Designing a nanobody against CutA

A phenylalanine on a helix is the most distinctive residue of this site on the divalent-cation tolerance protein CutA, from a Euryarchaeota archaeon. Polar and acidic residues lie along the same helix, and a neighboring loop carries a tryptophan and an arginine. All structures and binding effects here come from computation, and none is measured.

The target sequence, possibly one domain of the protein, is: MGNILWLLKTTLPDSWREFEVTSFAQTLVESGAACVQHHKVSSTYKWEGQVQSDTEWSLQVKVSDSNKQSVISKIEEEHPYDVPQIVIHECDASADYSEWVNSQ

The starting nanobody is: QVQLVESGGGLVQAGGSLRLSCAASGSTSSFYFMGWYRQAPGKQRDFLAVINLNGLTDYADSVKGRFTISRDNAKNTAYLQMNSLKVEDTAVYYCAASENFGNVFDYWGQGTQVTVSS

Predicted starting complex, target first:
């Protein structure tokens, strides 16, 4: 795999304090993620026939192919939602950055 | 069943130090979060510090650099090292704990008095 890394995206409830979000991110790094970023987002979606809009924490996780599944499993185990968002992207990246991610 | 018991409070002169302890009992698992709050007479309970199971910490700006939270996971105990104490640090100090993410602190100690004299 040339300059490939994986980008995972998940969300956490707005009601979590940011320290809880960073603690969740720490568990992902300890499970093999190279880097976890977070920020607030507005989410618009349909639920039970009604369009709703909420604020959430969005997390962006950079991880190697070899560590990807352990991090996905950790998200599934620790996530507060029954059906969490776990969106998985295979990404091209700059050579130095992908090398760093894949060395983690 | 679950109990948090603070100790180490007392009277100390300004500029001095105290170390508070919070021993947790009645739980078979470690608390993921342990933290410290304080309440001065006539004021709201203020956040001071929090530590997670893996050692990540956060502090209120008012105590950053003077207070250090730590924990001993084997003893299920949290500590608050308080240095360079000021008269305005006089308060009842409360330990708090949560077993998992997403909760308001579920468990609270009874508090220990800290009095800083000039």

Numbering is sequential along each chain and follows no antibody scheme. The target's phenylalanine is F19, which the binder surrounds with F33 from CDR1 and V50, N52, L56 and D58 from CDR2. Binder N52 and N54 hydrogen-bond along the helix, while F101 in CDR3 lies against target W16, E20, S23 and F24. Every mutation is made in the binder, on the running best, which is initially the starting design.

True or false: Y32K/L56I/F101Y would cost the binder some of its predicted binding.

Result: True, and the computed loss is large. Binder Y32 only grazes the target, whereas K32 forms a salt bridge with target E78. However, I56 trades leucine's contacts with target F19 and T22 for Q26, and Y101 keeps W16 and F24 but loses E20 and S23. The lost packing may outweigh the new charge pair, though the three effects cannot be separated.

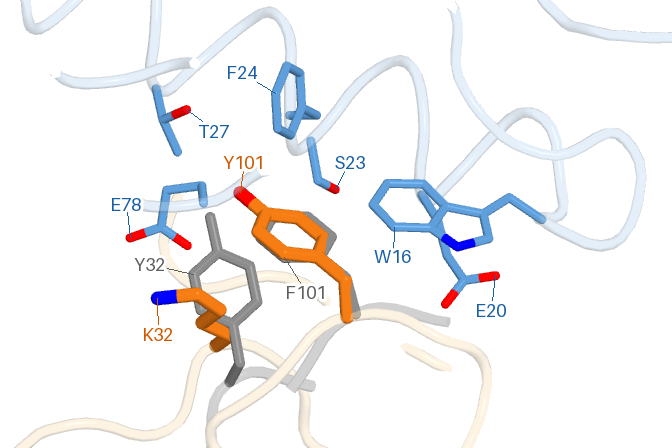
F101Y and Y32K, with old side chains in gray, new ones in orange, and target residues including W16, F24 and E78 in blue. The close-ups each come from a single predicted structure, whose polar contacts are dashed; the text follows the consensus of the predictions, so the two can differ.

Would N103M disrupt binding to the target?

Result: No, it is predicted to enhance binding. The asparagine in CDR3 hardly reaches target E20. Methionine lies against R17 and E20, with a backbone hydrogen bond to E20. Charged side chains have nonpolar stems, which a long hydrophobic residue can plausibly cover. Elsewhere, binder F33 and F101 leave E20, Y32 engages target S23 and T27, and N54 gains a hydrogen bond to Q26. This variant becomes the running best.

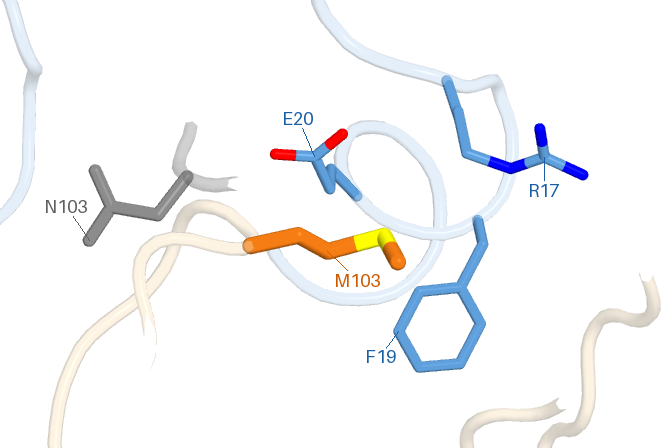
N103M beside target R17, F19 and E20.

Would N54F be considered an affinity-maturing change?

Result: No, it erodes predicted affinity. Binder N54 hydrogen-bonds to target Q26 and E30. Phenylalanine spreads over Q26, T27 and E30 but cannot make those bonds, and binder N52 loses contact with target F19. In this setting, the added packing apparently fails to repay the losses. N54 stays.

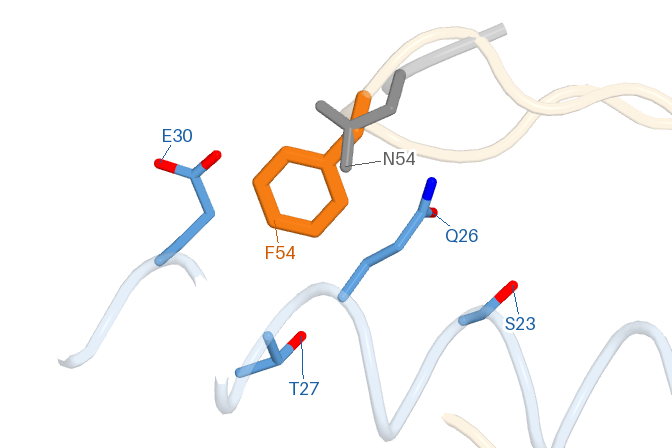
N54F with target Q26, T27 and E30.

Would the Y32W/I51V/L56P variant bind weaker than the running best, or stronger?

Result: Much weaker, most likely. The modelled complex has no reliable arrangement, so new contacts cannot be read. The mutations replace binder Y32, which bonds to the backbone of target S23, the marginal I51, and L56, which rests on target F19 and T22. Proline might distort CDR2, but the cause is unresolved.

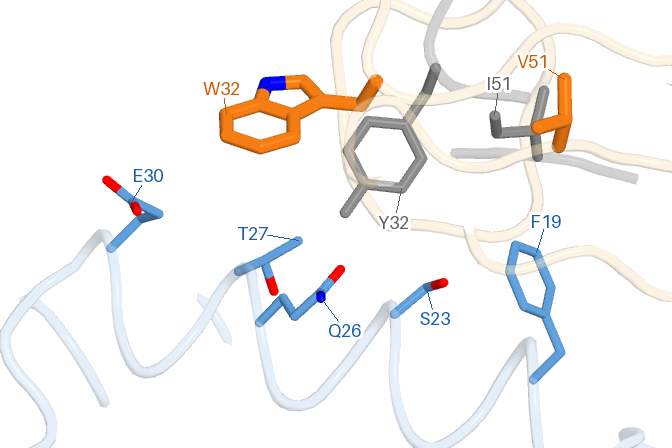
Y32W and I51V with target F19, S23 and T27.

What is the net effect on binding when the running best is altered to give L56F?

Result: A large net loss in predicted binding. Leucine fits against target F19 and T22, while phenylalanine contacts Q26 instead. This single mutation suggests that position 56 depends on shape, since hydrophobicity alone does not preserve the fit.

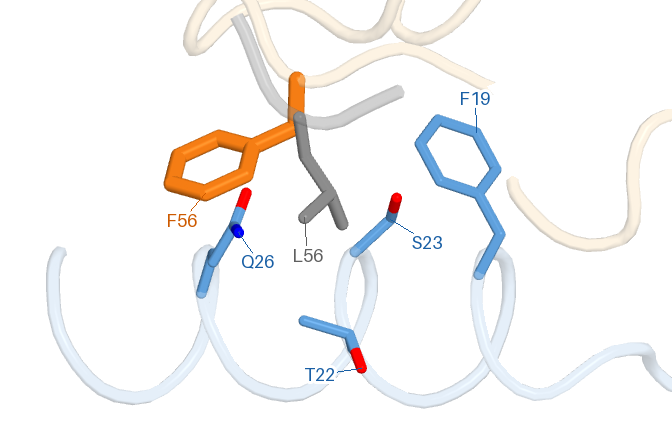
L56F near target F19, T22 and Q26.

True or false: S98T would cost the binder some of its binding.

Result: False; predicted binding is retained at about the same level. Neither serine nor threonine at this CDR3 position makes lasting contact with the target, so the extra methyl group probably has little to affect. The running best keeps S98.

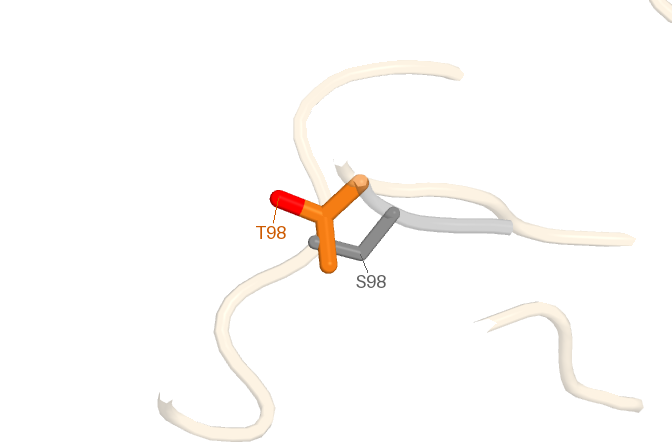
S98T, with no target residue close enough to be drawn.

Would N54L/S98V/F101L disrupt binding?

Result: Yes, modelled binding is severely disrupted. Binder L54 touches target Q26 but lacks asparagine's hydrogen bonds, and V98 remains out of contact. F101 in the running best spans target W16, S23, F24, T27 and E78, of which the smaller leucine keeps only W16 and F24. The salt bridge from binder D58 to target R17 also disappears, as does the bond from M103 to E20. These scattered losses probably add up.

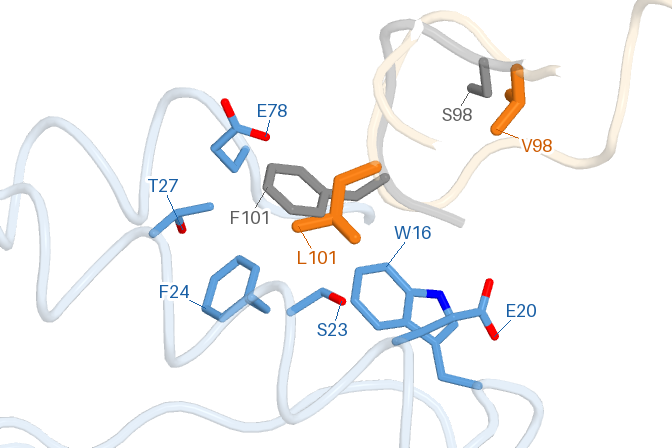
F101L and S98V with target W16, S23, F24, T27 and E78.

Would F33R count as an affinity-maturing change?

Result: No, computed affinity falls. Binder F33 sits against target F19 and S23. Arginine keeps the F19 contact but brings a positive charge close to target R17. Repulsion is a likely explanation, and the D58 salt bridge to R17 and the M103 bond to E20 are both lost.

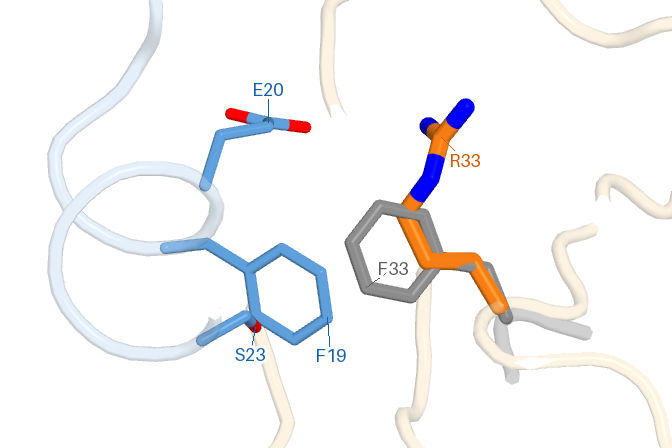
F33R beside target F19, E20 and S23.

Would the M103L variant bind weaker than the running best, or stronger?

Result: Probably neither; the two are predicted to be roughly equal. Leucine gives up methionine's contact with target R17 but retains the packing and backbone hydrogen bond at E20. This suggests that E20 is the more important partner. M103 stays.

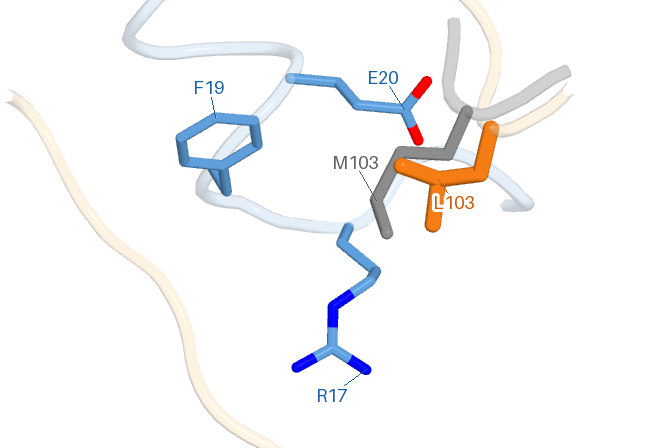
M103L with target R17, F19 and E20.

What is the net effect on binding of N52Y/L56S/D58I?

Result: A large predicted loss, with no dependable binding position. All three original CDR2 residues touch target F19. Binder N52 also hydrogen-bonds to target S23 and Q26, and D58 pairs with R17. Replacing them together plausibly dismantles both the cover over F19 and the polar contacts beside it.

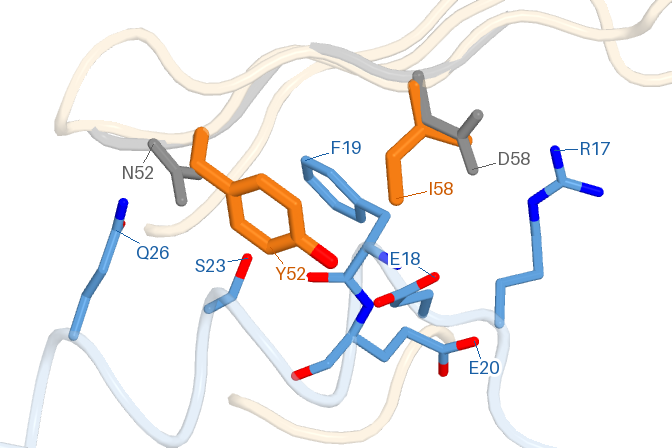
N52Y and D58I laid onto the earlier design's pose, with target R17, F19, S23 and Q26.

True or false: Y32K/F33L/N54F would cost the binder some of its binding.

Result: False; it gains predicted binding and becomes the running best. Binder K32 exchanges tyrosine's contacts at target S23 and T27 for a salt bridge with E78. The smaller L33 keeps F19 but releases S23, while F54 replaces hydrogen bonds with packing across Q26, T27 and E30. Binder N52 now also rests on S23, and M103 reaches F19.

N54F is unfavorable alone, and Y32K appears in an earlier losing variant, so context matters. The changes at 32 and 33 may let the binder settle in a way that suits F54, but the credit belongs to the combination.

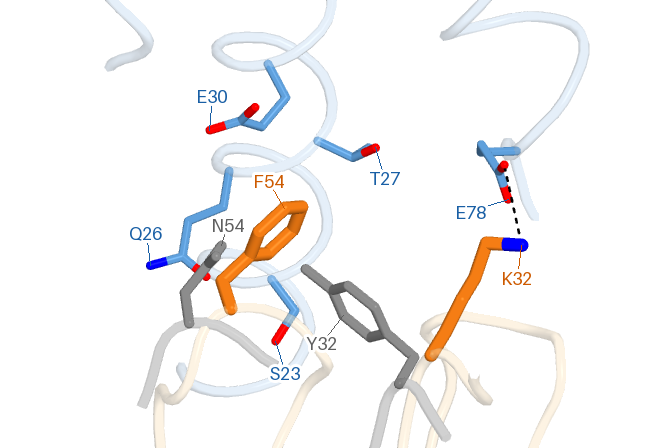
N54F and Y32K with target Q26, T27, E30 and E78.

Would L33W disrupt binding?

Result: Yes, badly, according to the prediction. Tryptophan adds target E20 and S23 to leucine's contact with F19. However, binder V50 and N52 both lose F19, and M103 loses R17. The large ring seems to crowd out its neighbors, so a residue can touch more of the target while the whole interface suffers.

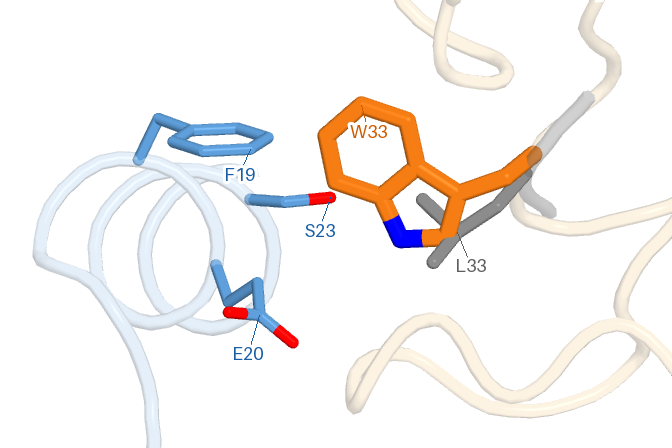
L33W against target F19, E20 and S23.

Would F54L/L56I/D58F be considered affinity-maturing?

Result: No, predicted affinity erodes sharply. Binder L54 retains target Q26 and E30 but misses T27. I56 only brushes F19 and Q26, where leucine rests on both and on T22. F58 lies against R17 and F19 but cannot form aspartate's salt bridge. Each mutation gives something up, and their shares of the loss are unknown.

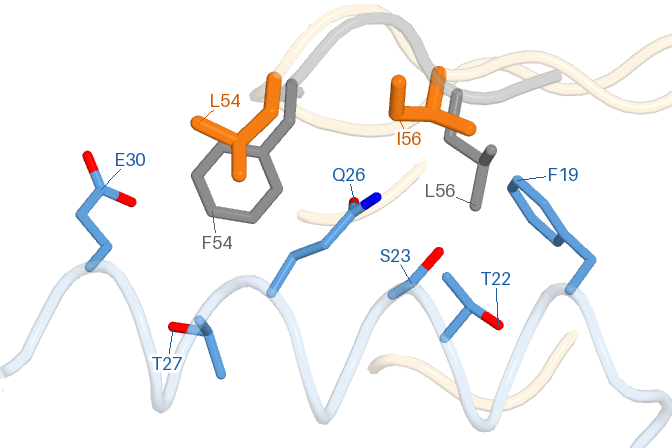
F54L and L56I with target F19, T22, Q26, T27 and E30.

Would the L56I variant bind weaker than the running best, or stronger?

Result: Weaker, most likely. In the model, isoleucine keeps target Q26 but loses F19 and T22. It has the same atoms as leucine but branches closer to the backbone, which apparently spoils the fit. This mutation may therefore explain part of the loss in both earlier variants that contain it.

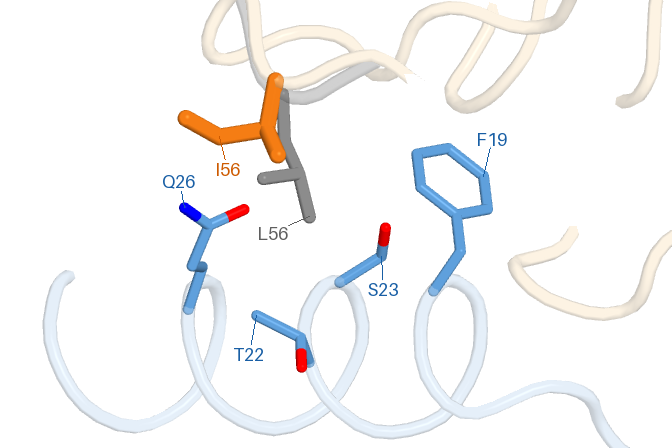
L56I near target F19, T22 and Q26.

What is the net effect on binding of V50T/F54Y/M103V?

Result: A large net loss in computed binding. Binder T50 still touches target F19, though with a more polar side chain. Y54 preserves phenylalanine's packing and adds a hydrogen bond to T27. The short V103 contacts W16 instead of R17, F19 and E20, and lacks the backbone bond to E20. Binder L33 and N52 also lose F19, so poorer coverage there and at E20 is a plausible cause.

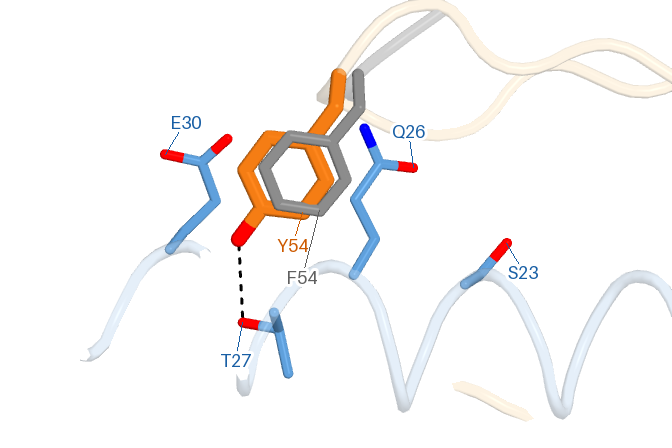
F54Y with target S23, Q26, T27 and E30.

True or false: K32N/I51L/L56N would cost the binder some of its binding.

Result: True, much of the predicted binding is lost. Binder N32 is uncharged and scarcely reaches target E78, so the salt bridge goes. Position 51 stays marginal. N56 hydrogen-bonds to target Q26 but gives up leucine's packing on F19, T22 and Q26. The new bond seems a poor exchange for these losses.

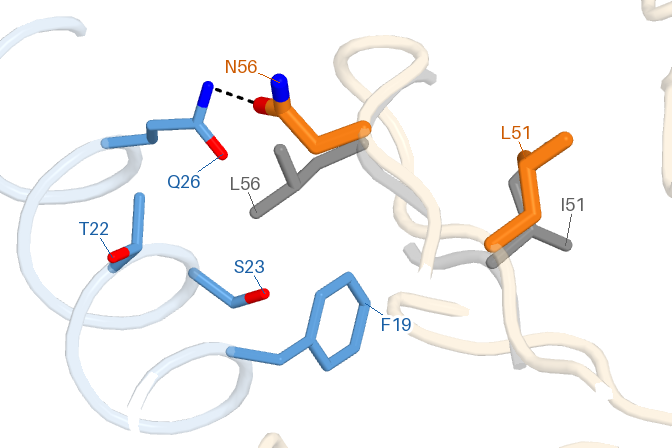
L56N and I51L near target F19, T22 and Q26.

Would F54Y by itself disrupt binding?

Result: No, predicted binding looks undisturbed. Both rings cover target Q26, T27 and E30, and tyrosine's hydrogen bond to T27 brings no clear benefit, perhaps because water serves equally well as a partner. This points toward V50T, M103V or the combination as the trouble in V50T/F54Y/M103V. F54 stays.

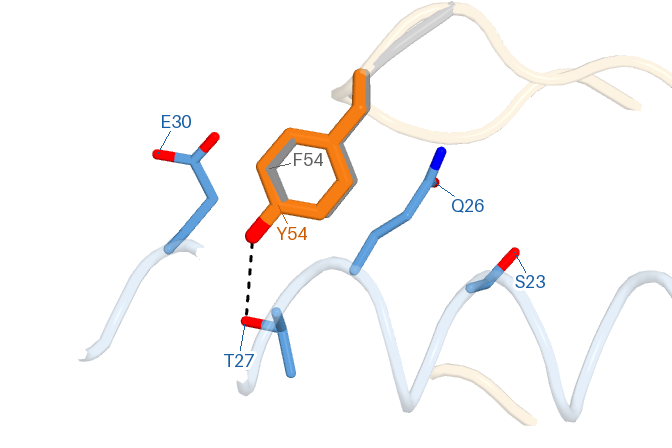
F54Y alongside target Q26, T27 and E30.

Would F54L/D58N/F101Y be considered affinity-maturing?

Result: No, modelled affinity drops steeply. Binder L54 again misses target T27, and the neutral N58 keeps F19 but forfeits the salt bridge with R17. Y101 retains phenylalanine's contacts with S23, T27 and E78 and adds W16. Binder N52 and M103 both come off F19. The missing charge pair and thinner packing are likely contributors, though neither is isolated.

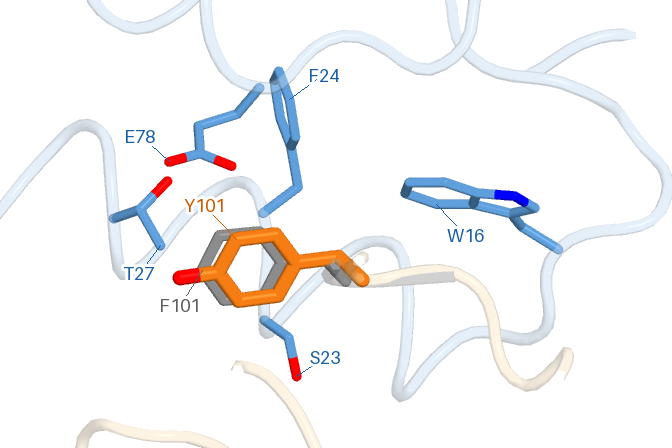
F101Y with target W16, S23, T27 and E78.

Would the T57A variant bind weaker than the running best, or stronger?

Result: Probably neither; predicted binding is about equal. Threonine and alanine at this CDR2 position both merely skim target F19. Binder N52 loses its F19 contact without an evident penalty, so that contact alone is unlikely to explain the earlier losses. T57 stays.

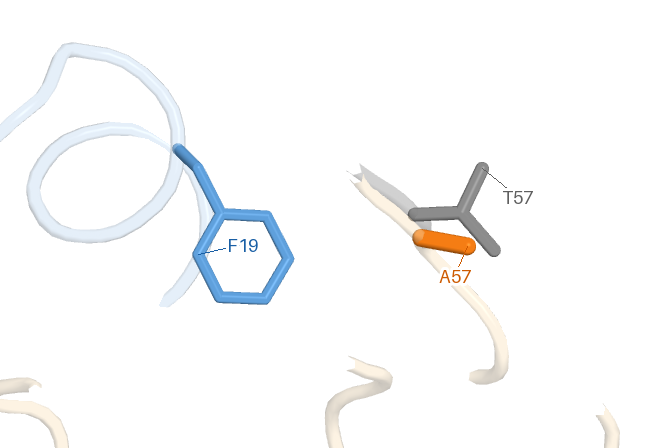
T57A near target F19.

The best design overall carries Y32K/F33L/N54F/N103M. It has a confidently modelled interface and is predicted to bind far better than the start.

Its sequence is: QVQLVESGGGLVQAGGSLRLSCAASGSTSSFKLMGWYRQAPGKQRDFLAVINLFGLTDYADSVKGRFTISRDNAKNTAYLQMNSLKVEDTAVYYCAASENFGMVFDYWGQGTQVTVSS

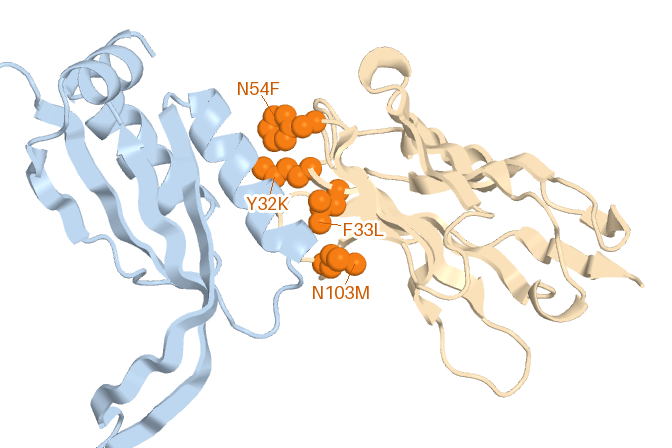
The whole final complex, with the target in pale blue, the binder in pale orange, and side chains that differ from the start as orange spheres.

For this target, the predictions favor a close-fitting cover over F19, built from binder L33, V50, N52, L56, D58 and M103. Position 56 prefers leucine, which also reaches target T22 and Q26. Position 33 accommodates leucine or phenylalanine in the designs that carry them, and position 103 suits a long nonpolar side chain, methionine or leucine, against target E20.

Around that center, the favored binder pairs K32 with target E78 and D58 with target R17, keeps N52 hydrogen-bonded to S23 and Q26, and rests F101 on S23, T27 and E78, although these choices are never tested singly. Phenylalanine or tyrosine at 54 suits target Q26, T27 and E30 when K32 and L33 are present. The predictions argue against tryptophan or arginine at 33 and against isoleucine or phenylalanine at 56, and they show little to gain from small changes at the peripheral positions 57 and 98.